A phenylalanine just ahead of the glycine-rich tail of ThiS, a sulfur carrier protein from the PVC group of bacteria, was the landmark of this site, with loops from both chains of an antibody Fv gathered around it. Every structure and binding outcome here was computed, and none was measured.

The target sequence was: MTRKGMDEMKLTVNGEEHDHQGDGSIDALLEELGAKKEHTALMLNGTVIPSEDWNATTLKENDEIEMLVFVGGG

The starting Fv was: VH: QVQLVQSGAEVKKPGSSVKVSCKASGYTFTDSDIHWVRQAPGQGLEWMGIIDASDGEAYYNQRFKGRVTITADESTSTAYMELSSLRSEDTAVYYCARFSYETTSLDYWGQGTLVTVSS VL: DIVMTQTPLSLSVTPGQPASISCRSSQSIPELVGMILLHWYLQKPGQSPQLLIYKASNRFSGVPDRFSGSGSGTDFTLKISRVEAEDVGVYYCMQTLSTPYTFGQGTKLEIK

This is the structural model for those sequences.
């Protein structure tokens, strides 16, 4: 069967609930939030994830994300 | 060898405009942002705004909104700050500085440009 | 706007003695993504500001180890363990947590 009808992935982003609609990649999350990838610092469950490791990272239900998008981040 | 070289000192009359240039070298211009900070004689530092060199979008301190325009020319690796409707209290040294994502602060500064506004 | 308040505004120090400069923010500057976005600058006479300490406690390249930064929340401190003649100038704290970015009003350090 298709993935249709599966629960949305619930995340916490900067202390607020976020219902992730994408494929669970960090890139998809950043797109949902309108964040420029190259100007974003990200911590997953208390661990800073360098941008080169984002492609190997899959988000899970109830993951806690802290992120900072710098102003003028082009 | 990051370097920011600014245009020379200017003397202006009240009501006119000034445009200060900031030429960057020693790094890829579009990988960083340029900030503008001013310092009136004997006073502290005041952040004016930022240009994102990659897309040309500028963000301003509300205190200057309507009088400041910050731009960038990628082809010459140069940022500009234009301040209009000059008043005597705009007399200051104007600095450009590079924002570093590694330090999350202004790591390299231009030499400063003195703008004197007098009648 | 986050207001940064420095104390003292001026200090005069005998060479070889310690110095301490306080910076207090009007809002908490929390640790986000492992970073405290509070920085210290020195402006020597006739020069542009130069970065000393970034992210509260990290010395920038070339900064002597007699300089140290500490603090959290709303209270931050820059310390010089033994003041030298080349340390003369005005010290500023700065936050890069939210726009407009803001500086403390400065602390002038002089040799007694």
């Amino acid at each position: 069967m298709t993935r249709k009808g599966m629960d949305e992935m619930k995340l916490t982003v900067n202390g607020e609930e976020h219902d992730h609609q994408g494929d669970g990649s960090i890139d998809a999350l950043l797109e949902e939030l309108g964040a420029k990838k190259e100007h974003t610092a990200l911590m997953l469950n208390g661990t800073v994830i360098p941008s080169e490791d984002w492609n190997a990272t899959t988000l899970k239900e109830n993951d806690e994300i802290e992120m900072l998008v710098f102003v003028g981040g082009g | 060898q990051v370097q920011l070289v600014q245009s020379g000192a200017e003397v202006k009359k009240p009501g006119s405009s000034v445009k200060v240039s900031c030429k960057a070298s020693g790094y890829t211009f579009t990988d960083s942002d340029i900030h503008w900070v001013r310092q009136a004689p004997g006073q502290g530092l005041e952040w004016m705004g930022i240009i994102d060199a990659s897309d040309g979008e500028a963000y301003y301190n509300q205190r200057f909104k309507g009088r400041v325009t910050i731009t960038a020319d990628e082809s010459t690796s140069t940022a500009y700050m234009e301040l209009s409707s000059l008043r005597s209290e705009d007399t200051a040294v104007y600095y450009c500085a590079r924002f570093s994502y590694e330090t999350t602060s202004l790591d390299y500064w231009g030499q400063g440009t003195l703008v004197t506004v007098s009648s | 706007d986050i207001v940064m308040t420095q104390t003292p505004l001026s200090l005069s120090v005998t060479p070889g003695q310690p110095a301490s400069i306080s910076c207090r923010s009007s809002q908490s500057i929390p640790e986000l993504v492992g970073m405290i976005l509070l920085h210290w600058y020195l402006q020597k006479p006739g020069q542009s500001p130069q970065l000393l300490i970034y992210k509260a406690s990290n010395r920038f390249s070339g900064v002597p180890d007699r300089f140290s930064g500490s603090g959290s929340g709303t209270d931050f401190t820059l310390k010089i363990s033994r003041v030298e003649a080349e340390d003369v100038g005005v010290y500023y704290c700065m936050q890069t947590l939210s726009t407009p970015y803001t500086f403390g009003q400065g602390t002038k350090l002089e040799i007694k």

Numbering runs sequentially along each chain, with no antibody scheme. Binder residues are marked heavy or light, and the others belong to ThiS.

In the starting model, F70 lay against heavy F99, Y101 and T104 and light M35 and L37. Heavy I50 and light T99 met V71, while heavy D52 and D55 formed salt bridges with K36. Light L32 and V33 rested on the target's strands. This design was the first parent, the running best against which a candidate was compared.

The first candidate carried Y to S at heavy position 101, in CDR-H3, where the tyrosine hydrogen-bonded to H39 and leaned on H39 and F70. The mutation was predicted to destabilize the complex. No reliable pose emerged, but serine was probably too short to cover those rings.

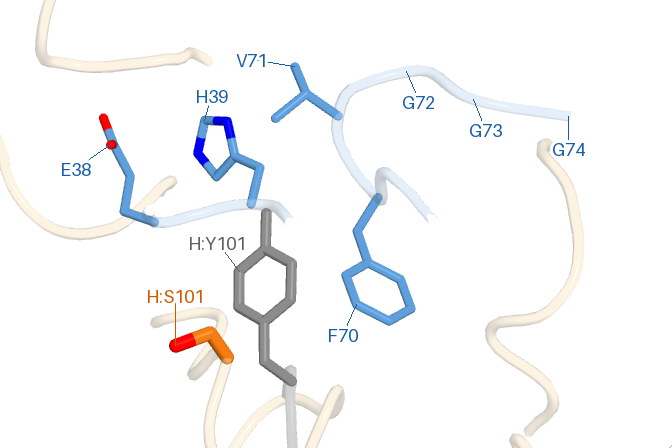
Y to S at heavy position 101, with the old side chain gray, the new one orange, and target residues including H39 and F70 blue. These views use one predicted model apiece and draw its polar contacts as dashes; a bond that most other predictions lack is treated as absent in the text.

Next came V to R at light position 33, in CDR-L1. The valine nestled among A41, L42, M43, E66, M67 and L68, with a backbone hydrogen bond to E66. This binder was predicted to underperform the parent and could not be placed with confidence. A long, charged side chain presumably suited that largely nonpolar patch poorly.

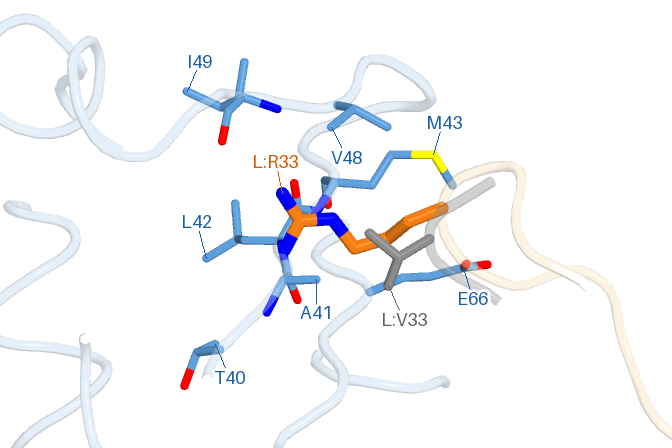
V to R at light position 33, laid onto the parent's pose beside A41, M43 and E66.

D to N at heavy position 52 was paired with Y to N at heavy position 101, altering a salt-bridge partner of K36 and the ring against H39 and F70. The computed call was unfavorable, and the pose was uncertain. Lost charge, lost packing or both could have been responsible.

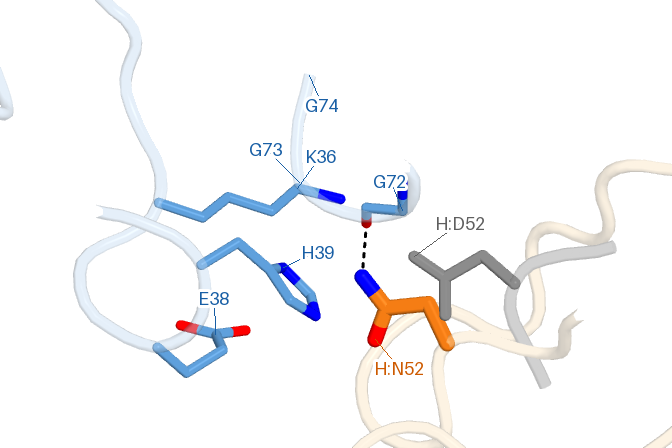
D to N at heavy position 52, with K36, E38 and H39.

L to I at light position 37 reshaped a CDR-L1 side chain touching F70. The change seemed to do nothing for predicted binding. Isoleucine kept F70 and also reached L68, so either isomer apparently supplied adequate nonpolar cover. The parent kept its leucine.

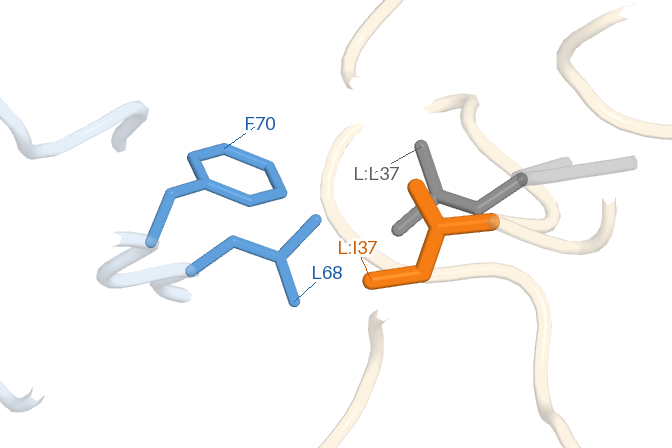
L to I at light position 37, with L68 and F70.

Another candidate combined D to N at heavy position 33 with Y to F at heavy position 59. The aspartate grazed the tail from V71 to G74, and the tyrosine lay on G72. The modelled complex was likely looser than the parent's, with no dependable pose. Removing the charge or the hydroxyl may have cost a polar interaction, but their effects could not be separated.

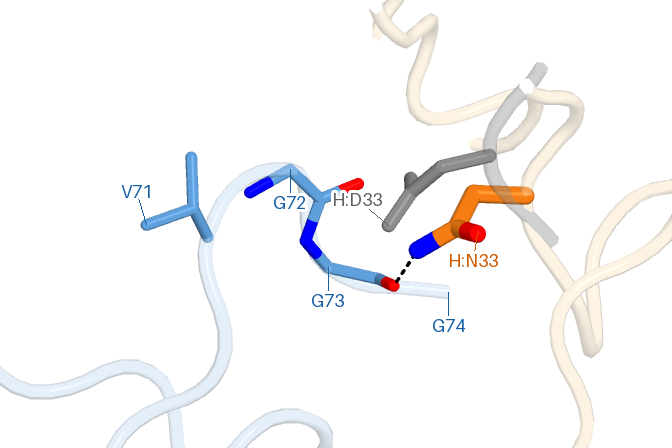
D to N at heavy position 33, with the target's tail from V71 to G74.

V to H at light position 33 put an imidazole where valine met the strands around A41 and M67. It was predicted to destabilize the complex. The geometry remained unresolved, though a flat, polar ring was plausibly a poor substitute for a compact hydrocarbon.

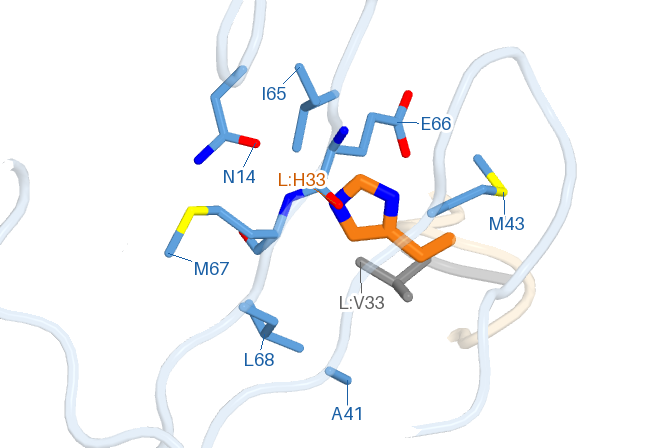
V to H at light position 33, superposed on the parent's pose near A41, M43, E66 and L68.

Y to H at heavy position 59 changed the CDR-H2 ring lying on G72. This binder was expected to match the parent. Histidine settled against V71 instead, suggesting that a smaller ring could find comparable contact along the tail. It was not carried forward.

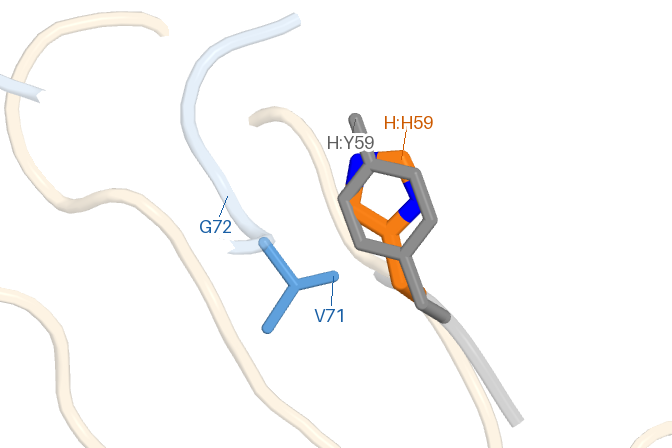
Y to H at heavy position 59, with V71 and G72.

L to H at light position 32 came together with G to I at light position 34. The leucine touched L68, and the glycine only brushed M43. The predicted effect on binding was unfavorable, and no convincing pose was found. Histidine may have weakened a nonpolar contact, or a branched residue may have strained the loop where glycine had been.

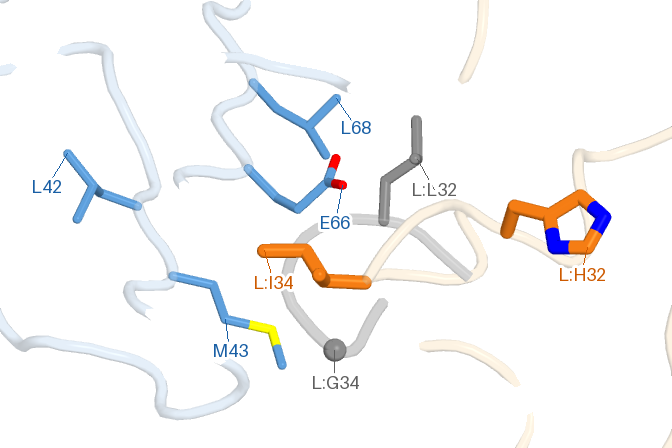
L to H at light position 32 and G to I at light position 34, with M43, E66 and L68.

Y then replaced L at light position 32, the neighbour of L68, as a single mutation. In the prediction this change seemed to hurt. Its contacts could not be read reliably, but the edge of the strand may have accommodated an aliphatic side chain more easily than a broad ring.

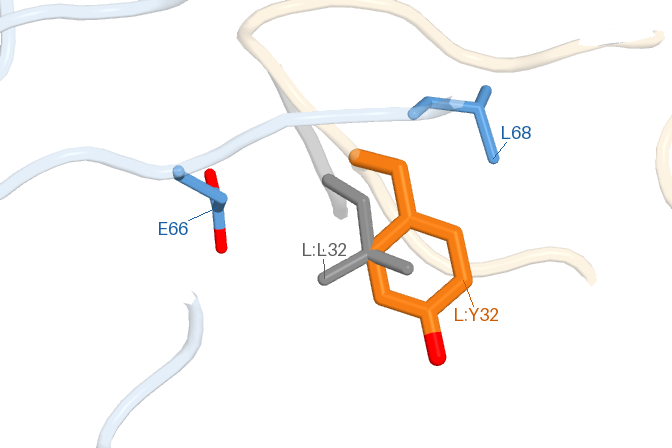
L to Y at light position 32, with E66 and L68.

Y to H at heavy position 101 and V to I at light position 33 altered both the contact with H39 and F70 and the contact with the strands. The computed complex was likely looser than the parent's, and its arrangement was unclear. A shorter ring or an extra methyl group could have disturbed the fit, although neither was tested alone.

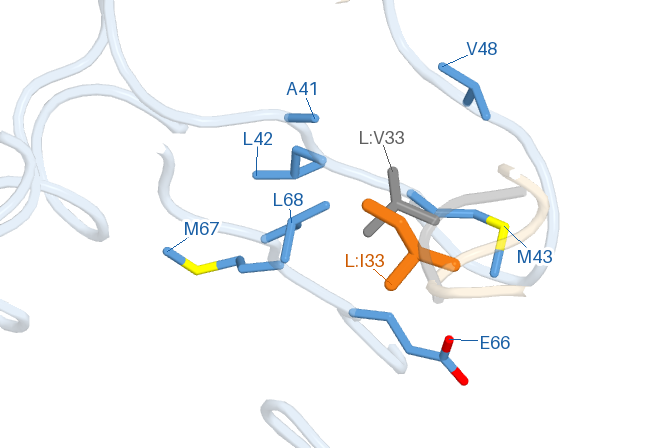
V to I at light position 33, with A41, M43, V48 and E66.

V to L at light position 33 kept the residue facing A41, M43 and M67 hydrophobic while moving its branch point outward. The predicted outcome was a less stable complex, without a trustworthy pose. Hydrophobicity alone was apparently insufficient, and shape probably mattered too.

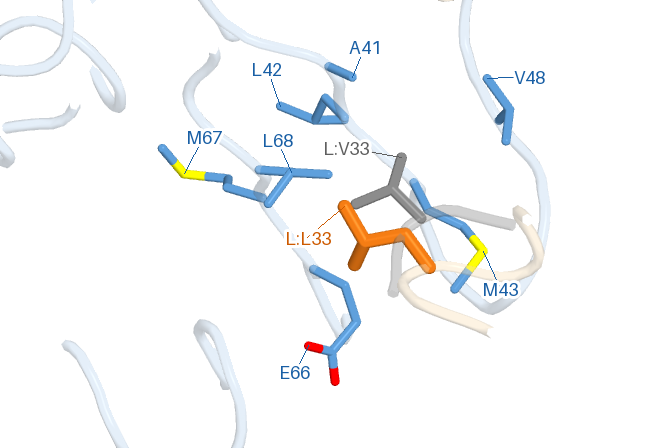
V to L at light position 33, with A41, M43 and M67.

V to A at light position 33 trimmed that same strand-facing side chain to a methyl group. The binder was predicted to underperform the parent, and its placement was doubtful. Alanine was unlikely to clash, so it more probably left empty space that valine had filled.

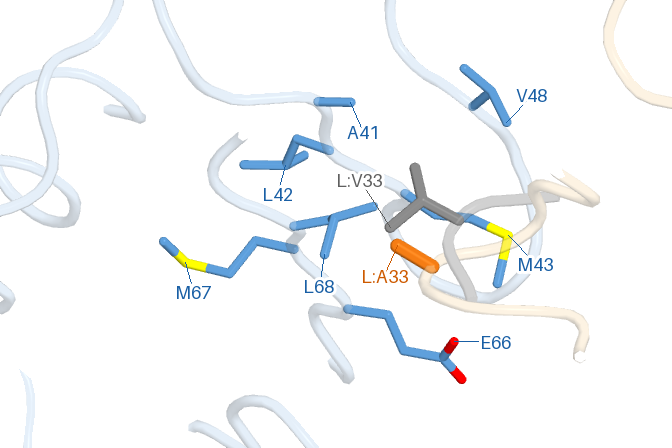
V to A at light position 33, with A41, L42, M67 and L68.

D to Y at heavy position 33, at the fringe of the target's tail, was combined with F to Y at heavy position 99, against F70. The computed verdict was unfavorable, with no settled pose. Extra bulk near the tail or a hydroxyl buried beside F70 might each have explained it.

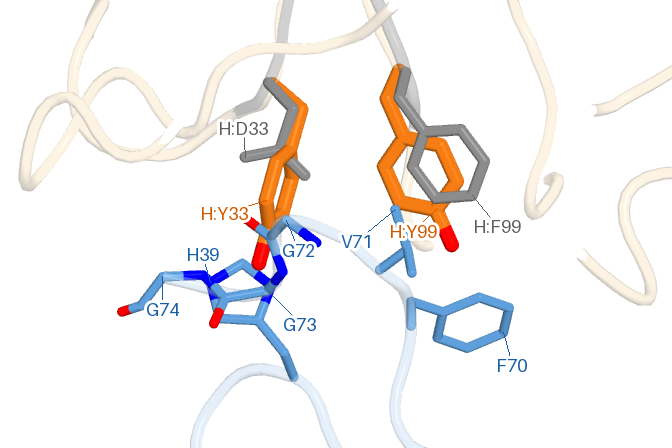
D to Y at heavy position 33 and F to Y at heavy position 99, laid onto the parent's pose near H39, F70 and V71.

G to R at light position 34 added a long side chain where glycine had scarcely reached M43. The change seemed to help predicted binding. Arginine lay along M43 and hydrogen-bonded to the backbone of G46, while light L32 gained contact with E66, light V33 with V48, and light M35 with L68. Its aliphatic stem and polar tip probably suited a methionine with accessible backbone nearby, and may have seated the whole loop more closely. This candidate became the parent.

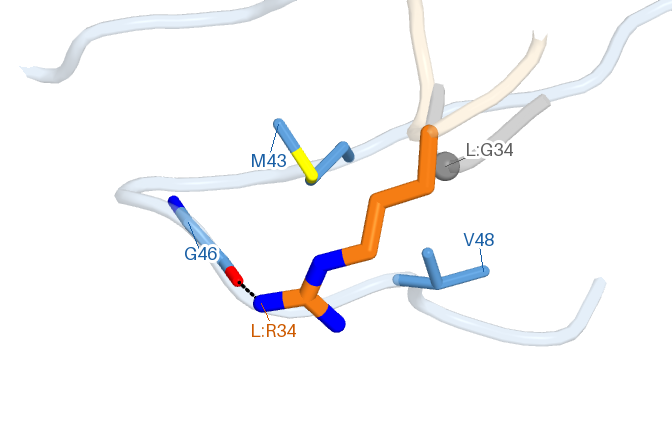
G to R at light position 34, with M43, G46 and V48.

On that background, L to I at light position 97 changed a CDR-L3 residue that only skimmed L68. The modelled complex was likely no different in strength from the parent's. Isoleucine remained just as peripheral, which probably explained the indifference, although light V33 lost contact with M43. The mutation was not kept.

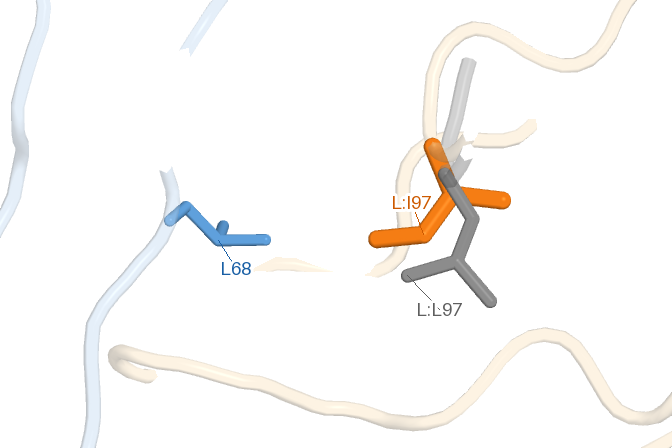
L to I at light position 97, with L68.

V to M at light position 33 replaced a valine that now touched V48 as well as both strands. It was predicted to destabilize the complex severely, and no credible pose remained. Even a flexible hydrophobe did not substitute, consistent with a shallow recess closely matched to valine.

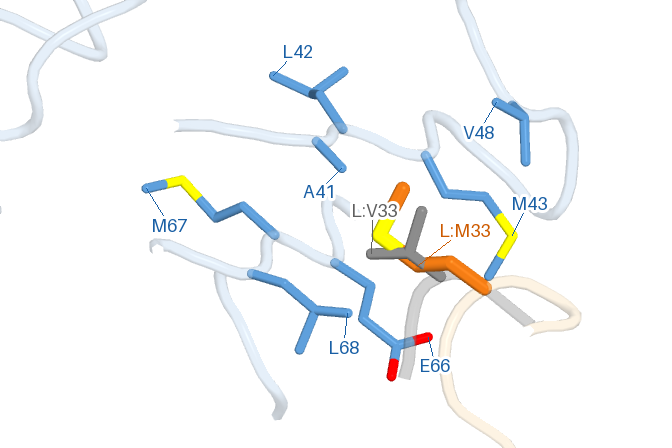
V to M at light position 33, with A41, M43, V48 and M67.

Y to M at heavy position 101 exchanged the ring that touched F70 and hydrogen-bonded to H39 for a flexible thioether. This binder was predicted to outbind the parent. Methionine gave up the hydrogen bond but kept both packing partners and reached T40. Elsewhere, light R34 gained V48, light M35 lost L68, and light V33 lost its backbone bond to E66. Given the serine result, nonpolar reach probably mattered more here than a hydroxyl. The methionine joined light R34 in the new parent.

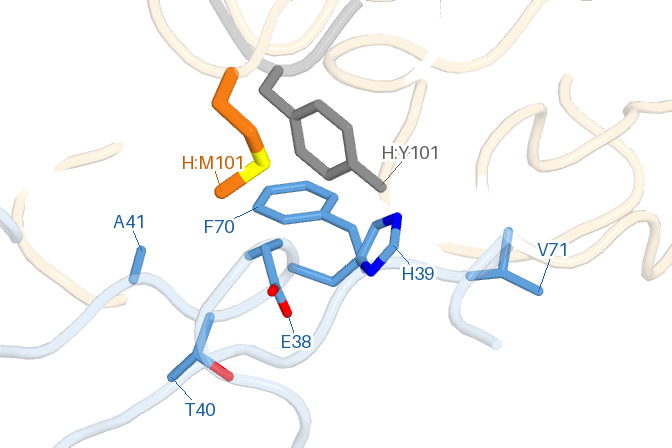
Y to M at heavy position 101, with H39, T40 and F70.

L to I at light position 32 was paired with T to A at light position 99, where the old residues touched L68 and V71, respectively. The computed call was favorable. Isoleucine met E66 as well as L68, and alanine stayed against V71. Heavy D33 and D52 gained contact with H39 and framework residue heavy W47 with V71, while light V33 lost L68. Isoleucine may have fitted the strand better, or alanine may have let V71 settle deeper. Neither could be credited alone, and both were kept.

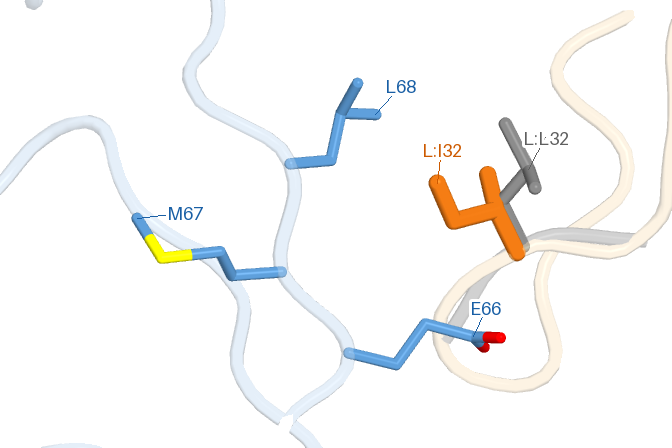
L to I at light position 32, with E66, M67 and L68.

That candidate was the best of the series, predicted to bind far better than the start and modelled with a confident interface. It carried heavy M101 and light I32, R34 and A99.

Its sequence was: VH: QVQLVQSGAEVKKPGSSVKVSCKASGYTFTDSDIHWVRQAPGQGLEWMGIIDASDGEAYYNQRFKGRVTITADESTSTAYMELSSLRSEDTAVYYCARFSMETTSLDYWGQGTLVTVSS VL: DIVMTQTPLSLSVTPGQPASISCRSSQSIPEIVRMILLHWYLQKPGQSPQLLIYKASNRFSGVPDRFSGSGSGTDFTLKISRVEAEDVGVYYCMQTLSAPYTFGQGTKLEIK

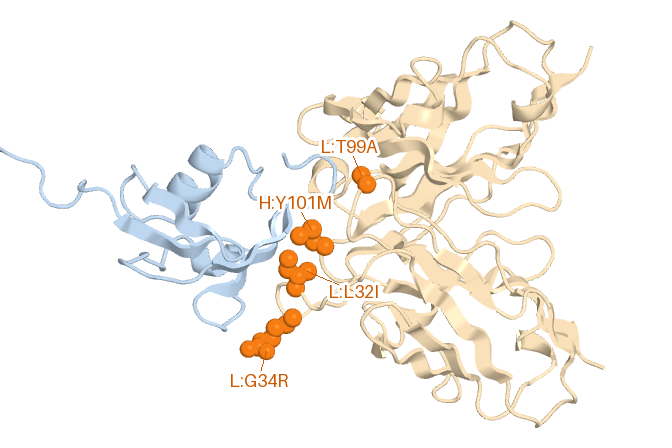
The whole final complex, with ThiS pale blue, the binder pale orange, and side chains that differ from the start as orange spheres.

On the strands of ThiS, the predictions favored a closely fitted CDR-L1. Light position 33 called for valine, whose backbone bond to E66 was present again in the final model. Beside it, they preferred an aliphatic residue at light position 32, against E66 and L68, and arginine at light position 34, stretching across M43 and V48 to the backbone of G46.

Around F70 they favored a mostly nonpolar enclosure of heavy F99, M101 and T104, light M35, and leucine or isoleucine at light position 37. V71 sat against heavy W47 and I50 and the small light A99, with light Y101 and heavy Y59 hydrogen-bonding to the tail's backbone, though histidine had been tolerated at heavy position 59. Acidic residues completed the site, with heavy D52, D55 and E57 pairing with K36 and heavy D33 bonding to H39, but their individual contributions were never isolated.

The predictions argued against smaller, larger or charged replacements at light position 33, tyrosine at light position 32, and a short polar side chain at heavy position 101. In general they favored nonpolar side chains sized to each patch, with polar groups placed where the target offered backbone or a complementary side chain.